A minibinder against a mobile element protein from Bosea

The starting design was a helical minibinder of 63 residues, which sat against a mostly helical surface of its target, a mobile element protein from Bosea. Every structure and binding effect described here was computed, not measured.

Target sequence: MSQTKADLVREVLGELFSLASGQAPNAEDTAWVEQRIEPALALLARKNVIYIADAGAIADEAFDPLVAYLAQVCGPKFGRPRDFAARQAAEEELRLVQRIGTGTGALLTVDPGLRRRHPRSLTGQI

Starting design: SPDIDRLIAAFDLQSEEKAARELERFAKKNGPDEVRFYRDIIQALLFDFFPNQAEEILKKLMQ

This is the structural model for those sequences.
């Protein structure tokens, strides 16, 4: 099951306006948030946090952390101070989603017999 | 590391002055075509310190 870009924009605006007194989102606010999605996904992919190939089909398990991430990215537009710790926390949740989605919990640990790689980073077990 | 990864790291240090300086260095060293190639990433980085000016800054750097 996946969520759409429109769902993402709506939830980000909901988060931002639940904290912004006396304001309701308008078309300009919606467009501003929407325009931040693709740049944010490109940066997250480059930082090896998560790879989301299609912003129009976001996996359910990535959706809430991505909303939290974008709310921190978009917050300054709506008078909220930057909160890098909150953004970093959302990044770590996305990183966990990516690790679970591409492998299993067993693959999150380094297998001593598998490492070889590099040189002799461990004993010569290979 | 590639220059873009250096730029990303500079923005993570939470210093607006250092981030701006490293962006200027990246653009001067690599040229406008390289800025255009990484435009989405650079725009995302700009959101942290220059959210209302990001599009204008990026357009200037891609010239």
């Amino acid at each position: 099951m996946s969520q759409t870009k429109a769902d993402l924009v709506r939830e980000v605006l909901g988060e931002l306006f639940s904290l912004a007194s006396g304001q309701a989102p308008n078309a300009e606010d919606t467009a501003w948030v929407e325009q931040r999605i693709e740049p944010a996904l490109a940066l997250l992919a480059r930082k090896n946090v998560i790879y989301i190939a299609d912003a129009g089909a976001i996996a359910d398990e990535a959706f809430d952390p991505l909303v939290a991430y974008l709310a921190q990215v978009c917050g300054p537009k709506f008078g909220r101070p930057r909160d890098f710790a909150a953004r970093q926390a959302a990044e770590e949740e996305l990183r966990l989603v990516q690790r679970i989605g591409t492998g299993t919990g067993a693959l999150l640990t380094v297998d001593p017999g598998l490492r070889r790689r590099h040189p002799r980073s461990l004993t010569g077990q290979i | 590391s590639p220059d873009i990864d250096r730029l990303i790291a500079a923005f993570d240090l939470q210093s607006e002055e250092k981030a701006a300086r490293e962006l200027e260095r990246f653009a001067k060293k690599n040229g406008p075509d390289e800025v255009r190639f990484y435009r989405d990433i650079i725009q995302a980085l700009l959101f942290d310190f220059f959210p209302n000016q990001a599009e204008e800054i990026l357009k200037k750097l891609m010239q």

On the binder's first helix, Asp5 and Asp12 formed salt bridges with target Arg46 and Lys47, with Ile8 packed between them. The third helix lay across target Pro39 and Leu43 and reached Arg36, Arg82 and Arg87. Each step mutated the parent sequence, meaning the best design so far, and was judged against it.

1. I41W replaced a third-helix isoleucine that rested against target Ala42, Leu43 and Arg46. Predicted affinity fell sharply. The variant could not be placed reliably on the target, perhaps because the indole was too bulky for this site.

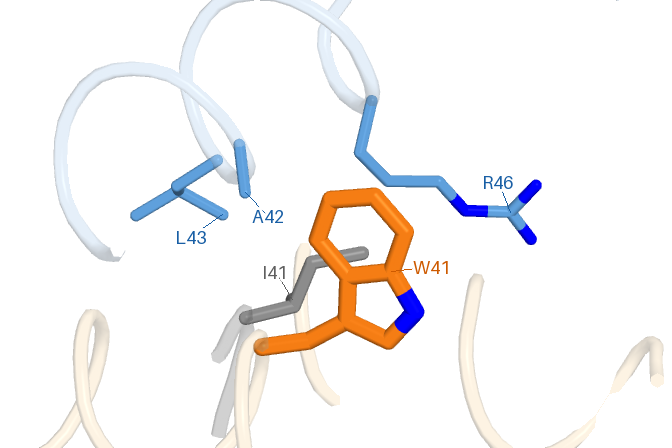
I41W beside target Ala42, Leu43 and Arg46, with the old side chain gray, the new one orange and target residues blue. In every panel, a dashed line is a polar contact in that particular model; the text goes by what most predictions agree on, which may be fewer bonds.

2. F47Q changed a third-helix phenylalanine that touched target Arg36, Pro39 and Val73. Predicted affinity held about level, and the parent sequence stayed. Glutamine lay against target Trp32, Arg36 and Val73, suggesting that an aromatic ring was dispensable here.

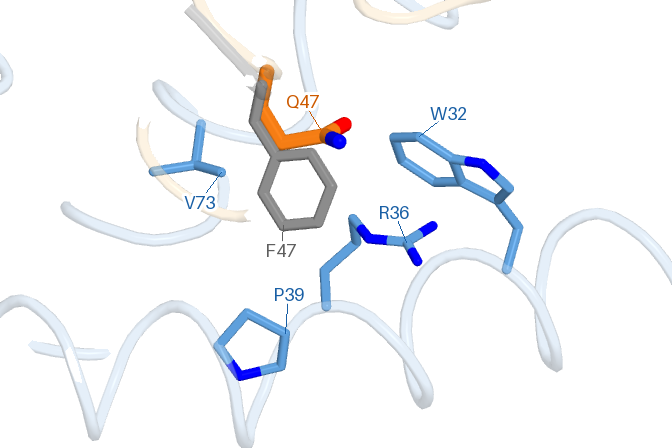
F47Q with target Trp32, Arg36, Pro39 and Val73.

3. D5P removed the first-helix aspartate that paired with target Arg46. The variant was far less likely to bind, by the model, and had no dependable bound structure. Proline lacks both the charge and a backbone NH, so it may have disturbed the helix as well as the salt bridge.

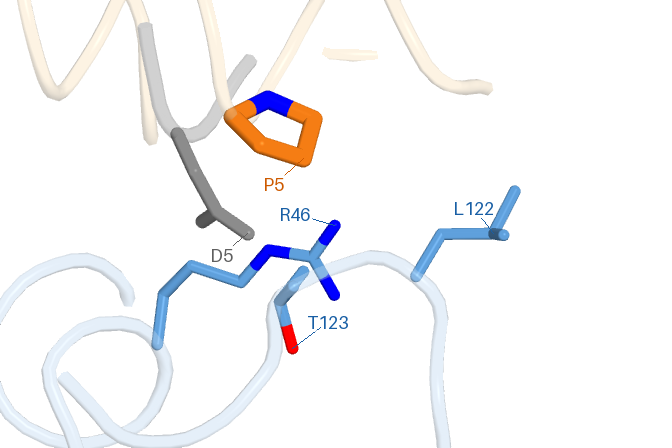
D5P with target Arg46, Leu122 and Thr123.

4. L45M altered a third-helix leucine in contact with target Leu43. The predicted effect was negative. Methionine kept that contact, while binder Glu16 gained a salt bridge to target Arg82 and binder Phe47 left target Val73. These mixed shifts offered no clear explanation.

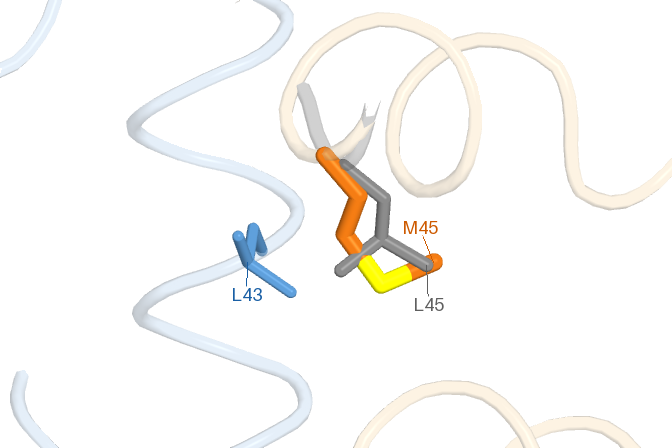
L45M next to target Leu43.

5. Q14N+F47V shortened a loop glutamine that touched target Phe84, and replaced the phenylalanine lying against target Arg36, Pro39 and Val73. Predicted affinity rose greatly, and this became the parent sequence. Asn14 kept the Phe84 contact and added a hydrogen bond to target Arg82, while Val47 touched target Arg36. Binder Pro51 reached target Lys77, although binder Asp12 came near the like-charged target Glu91. The smaller side chains may have let the binder settle better, but neither mutation could be credited alone.

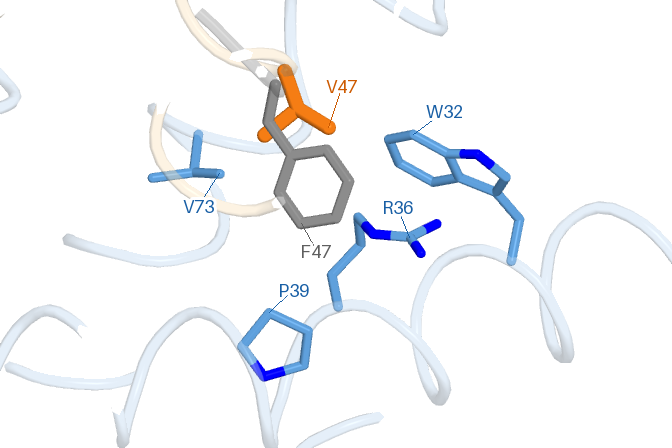
F47V with target Trp32, Arg36, Pro39 and Val73.

6. I4E put an acid in place of a first-helix isoleucine that only grazed target Arg46. The variant was expected to be a much weaker binder, and its placement was uncertain. Since the original contact was so slight, the isoleucine may have mattered mainly for the binder's own fold.

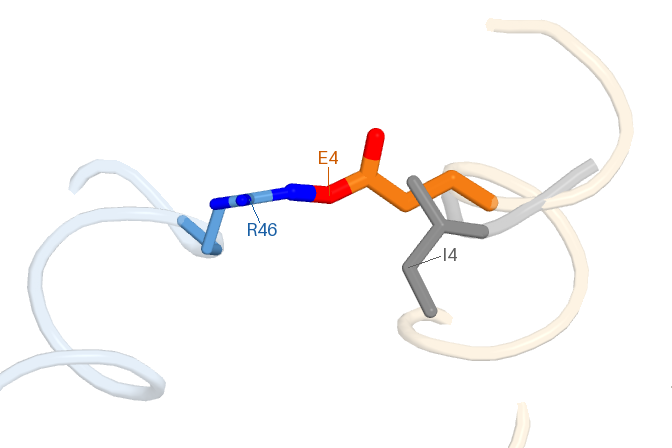
I4E near target Arg46.

7. L45Q gave a polar side chain to the position touching target Leu43. The predicted effect was about neutral, and the mutation was not kept. Glutamine preserved the contact. Binder Glu16 and Asp48 gained contacts with target Arg82, and binder Gln43 traded packing against target Pro39 for a hydrogen bond to target Arg36. Position 45 apparently did not have to be hydrophobic.

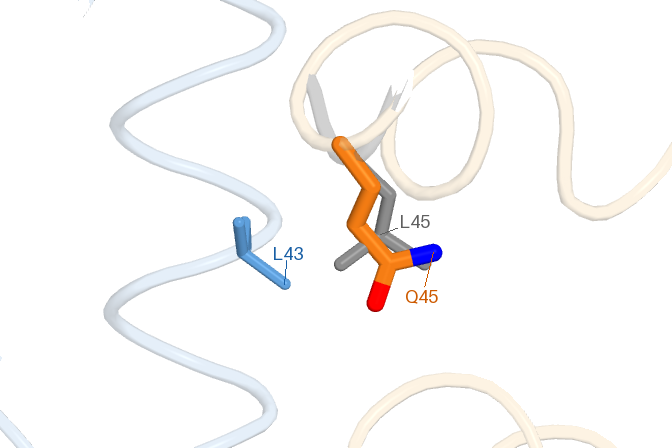
L45Q beside target Leu43.

8. E55D shortened a fourth-helix glutamate that had no lasting contact with the target. Predicted affinity was essentially unchanged, and the parent sequence stayed. Aspartate merely brushed target Arg36, probably too lightly to matter.

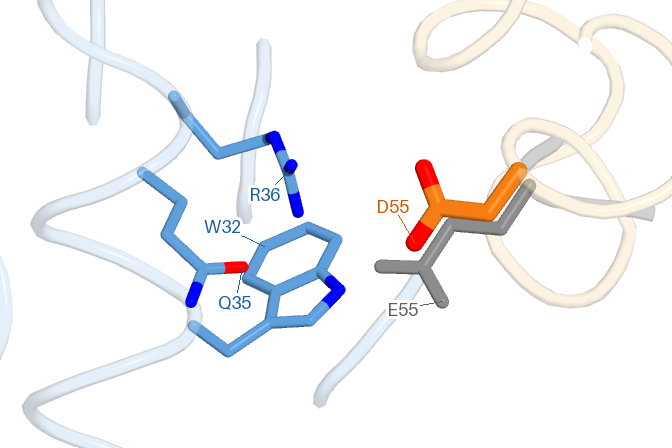
E55D with target Trp32, Gln35 and Arg36.

9. D5S+L45H replaced both the aspartate paired with target Arg46 and the leucine against target Leu43. The pair was predicted to impair binding severely, and no reliable complex emerged. Loss of the acid was a plausible cause, as in step 3, but the histidine may also have contributed.

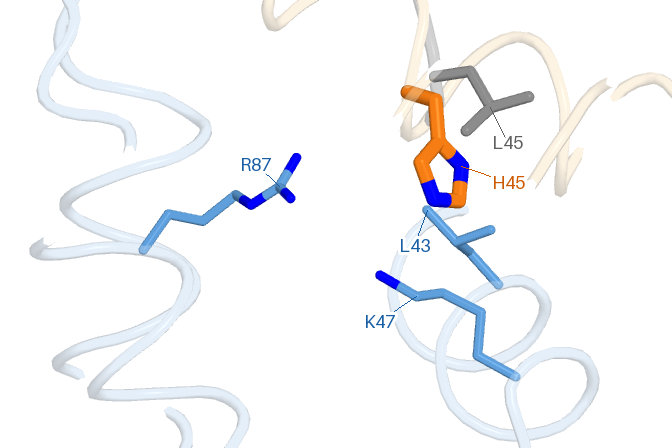
L45H, overlaid on the parent's pose, with target Leu43, Lys47 and Arg87.

10. D5E lengthened the acid facing target Arg46 by one methylene. Predicted affinity fell. The salt bridge survived, but binder Ser1 lost its backbone hydrogen bond to the same arginine. Charge alone therefore seemed insufficient, and the shorter aspartate may have held the arginine within reach of both partners.

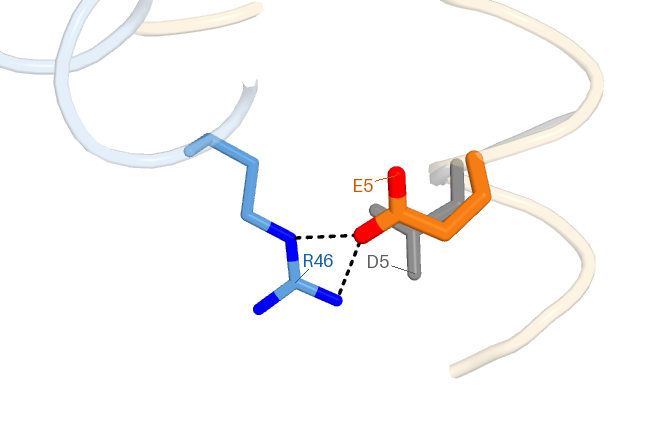
D5E facing target Arg46.

11. F11D exchanged a first-helix phenylalanine that lightly touched target Phe84. The variant was expected to be a weaker binder. Asp11 formed a salt bridge with target Arg87, while binder Asp12 lost the one it had by then acquired there. The mutation probably gave up a hydrophobic ring and crowded two acids together, only to move an existing bridge.

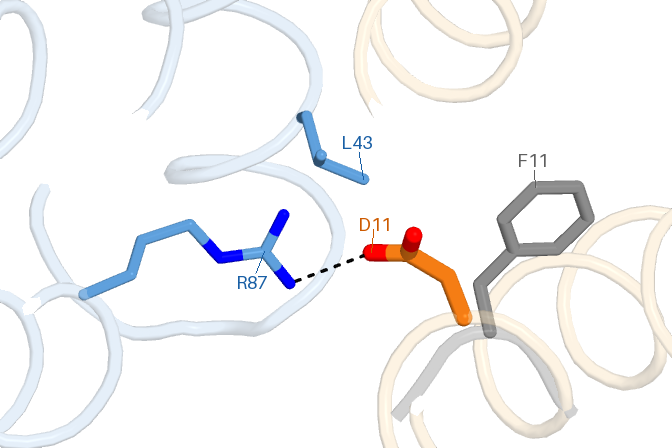
F11D with target Leu43 and Arg87.

12. Q43L replaced a third-helix glutamine lying against target Pro39. It was predicted to improve binding and joined the parent sequence. The leucine kept the proline contact, and binder Glu55 gained a salt bridge with target Arg36. A nonpolar side chain likely suited proline's hydrocarbon ring better than an amide did.

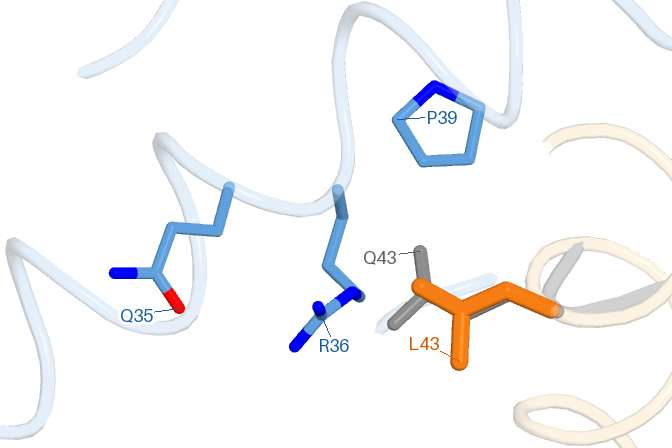
Q43L with target Gln35, Arg36 and Pro39.

13. L45I swapped the leucine touching target Leu43 for its isomer. The variant was about as likely to bind, by the model, and was not kept. Ile45 made no consistent target contact. Binder Phe11 now leaned on target Leu43 and Arg87, while binder Asp12 lost its bridge to that arginine, so gains and losses may have cancelled.

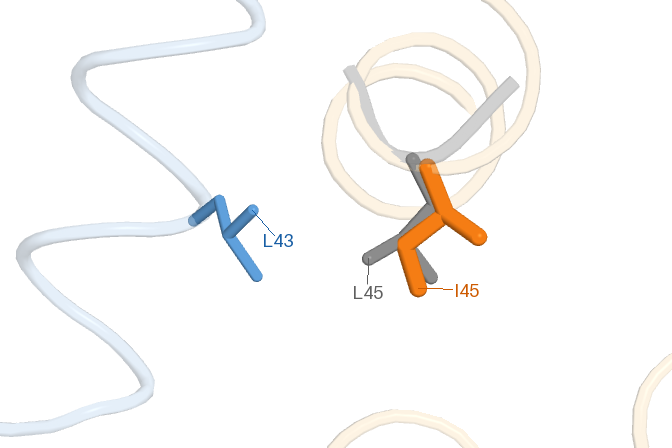
L45I near target Leu43.

14. D12A+A44E removed an acid that bridged target Lys47 and Arg87 near Glu91, and replaced a third-helix alanine nestled against target Pro39 and Leu43. The predicted effect was strongly negative, with no trustworthy binding arrangement. The lost salt bridges, a large charged group forced against a nonpolar patch, or both could have been responsible.

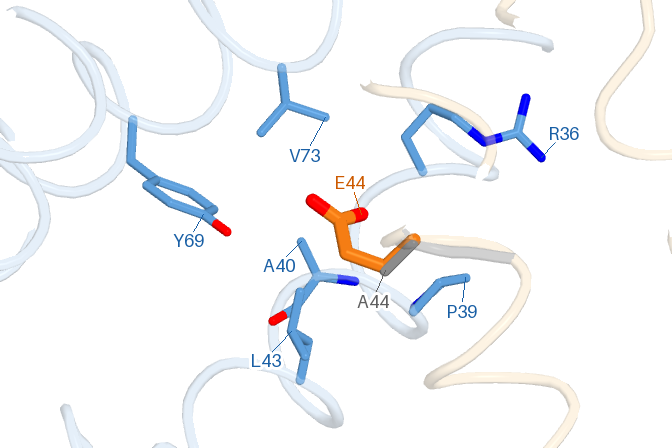
A44E, overlaid on the parent's pose, with target Arg36, Pro39, Ala40, Leu43, Tyr69 and Val73.

15. E24I changed a second-helix glutamate with no stable partner on the target. Predicted affinity scarcely moved, and the parent sequence stayed. Isoleucine found no partner either, as expected of a position outside the interface.

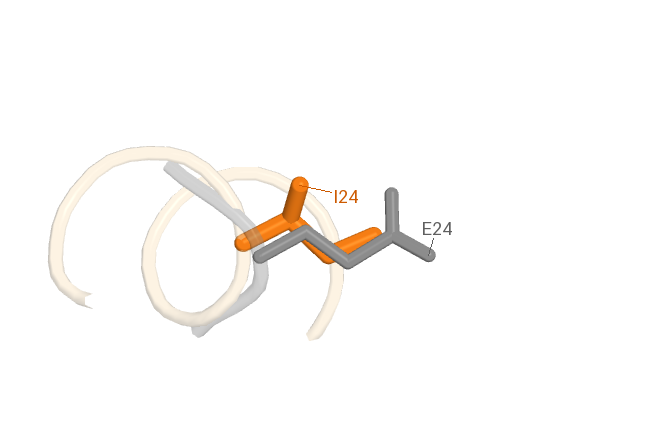
E24I, with no target residue near enough to draw.

16. F49D+N52E placed acids at a third-helix phenylalanine resting on target Arg82 and a loop asparagine hydrogen-bonded to target Lys77. Predicted affinity fell steeply. Yet each acid formed a salt bridge with its basic neighbor, and Asp49 added a backbone hydrogen bond to Arg82. Exposed salt bridges compete with water and may not have repaid the lost aromatic packing, although the two mutations were not separated.

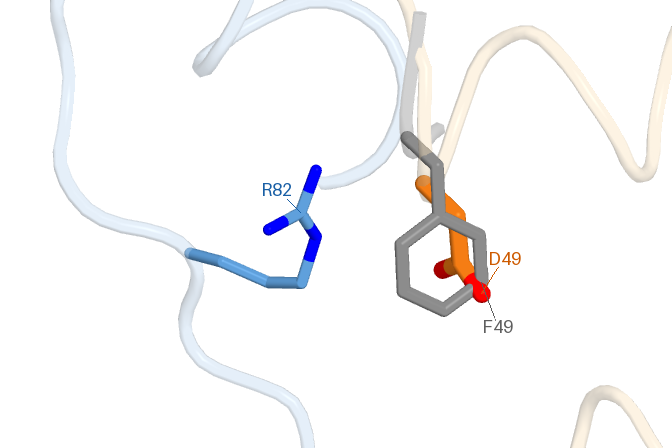
F49D beside target Arg82.

17. N52W replaced the same asparagine, the hydrogen-bond partner of target Lys77. The predicted effect was roughly neutral, and asparagine was retained. Tryptophan lay against the lysine instead, apparently exchanging a polar contact for packing of similar worth.

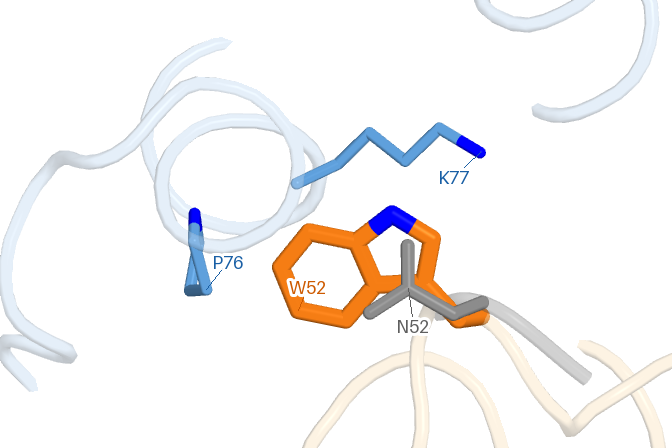
N52W with target Pro76 and Lys77.

18. I41W, now in the updated parent sequence, replaced the isoleucine against target Ala42, Leu43 and Arg46. The variant was far less likely to bind, by the model. Tryptophan touched target Ala42 and Arg46 but not Leu43, and binder Asp48 lost its backbone hydrogen bond and salt bridge to target Arg82. As in step 1, the large ring probably kept the third helix from seating properly.

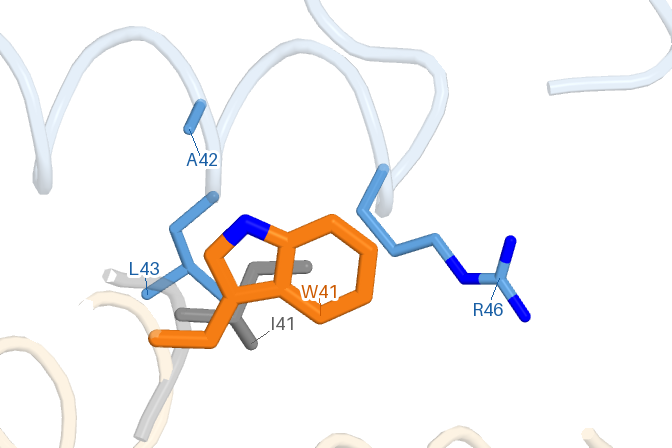
I41W with target Ala42, Leu43 and Arg46.

19. D48W replaced a third-helix aspartate that made salt bridges with target Arg82 and Arg87 and a backbone hydrogen bond to Arg82. Predicted affinity rose, and the mutation was kept. Tryptophan settled among target Gln72, Val73, Pro76, Arg82, Asp83, Phe84 and Arg87. This broad packing likely outweighed the loss of both the acid's polar contacts and the hydrogen bond from binder Asn14 to target Arg82.

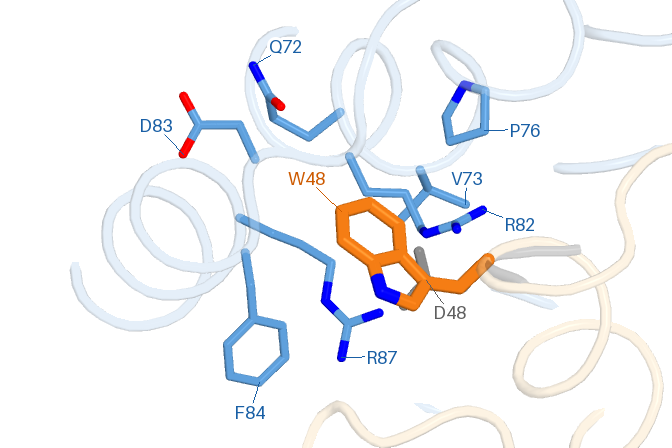
D48W with target Gln72, Val73, Pro76, Arg82, Asp83, Phe84 and Arg87.

The best design overall carried Q14N+Q43L+F47V+D48W. It was expected to be a much stronger binder than the starting design, and its interface was modelled with confidence.

Final design: SPDIDRLIAAFDLNSEEKAARELERFAKKNGPDEVRFYRDIILALLVWFFPNQAEEILKKLMQ

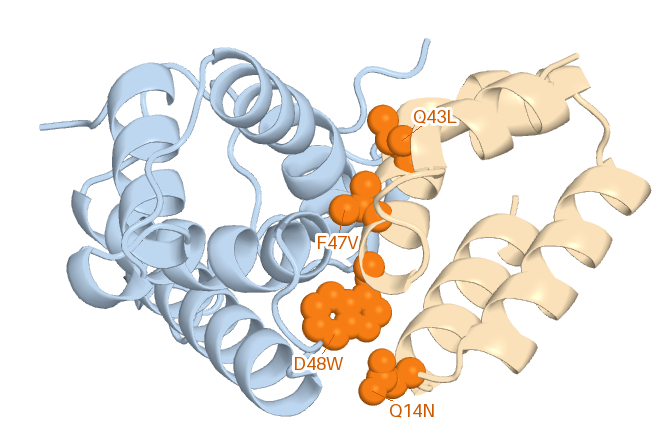
The whole final complex, with the target pale blue, the binder pale orange and side chains that differ from the start as orange spheres.

Against this target, the predictions favored compact nonpolar side chains over the patch around target Pro39 and Leu43, supplied by binder Ile8, Ile41, Leu43 and Ala44. They favored a large aromatic at binder position 48, among target Val73, Pro76 and Phe84, and the smaller Asn14 and Val47 as a pair. Binder acids met the surrounding basic residues: Asp5 paired with target Arg46, Asp12 with target Lys47 and Arg87, and Glu55 with target Arg36. At position 5, aspartate was preferred even to glutamate. Binder positions 24 and 52 tolerated the single mutations tried, and position 45 accepted glutamine or isoleucine, though methionine fared worse.

The predictions argued against tryptophan at binder position 41, proline at 5, and acids in place of Ile4 or Phe11, as well as the pairs D5S+L45H, D12A+A44E and F49D+N52E. Although this target surface is rich in arginine and lysine, they favored well-fitted packing over additional negative charge.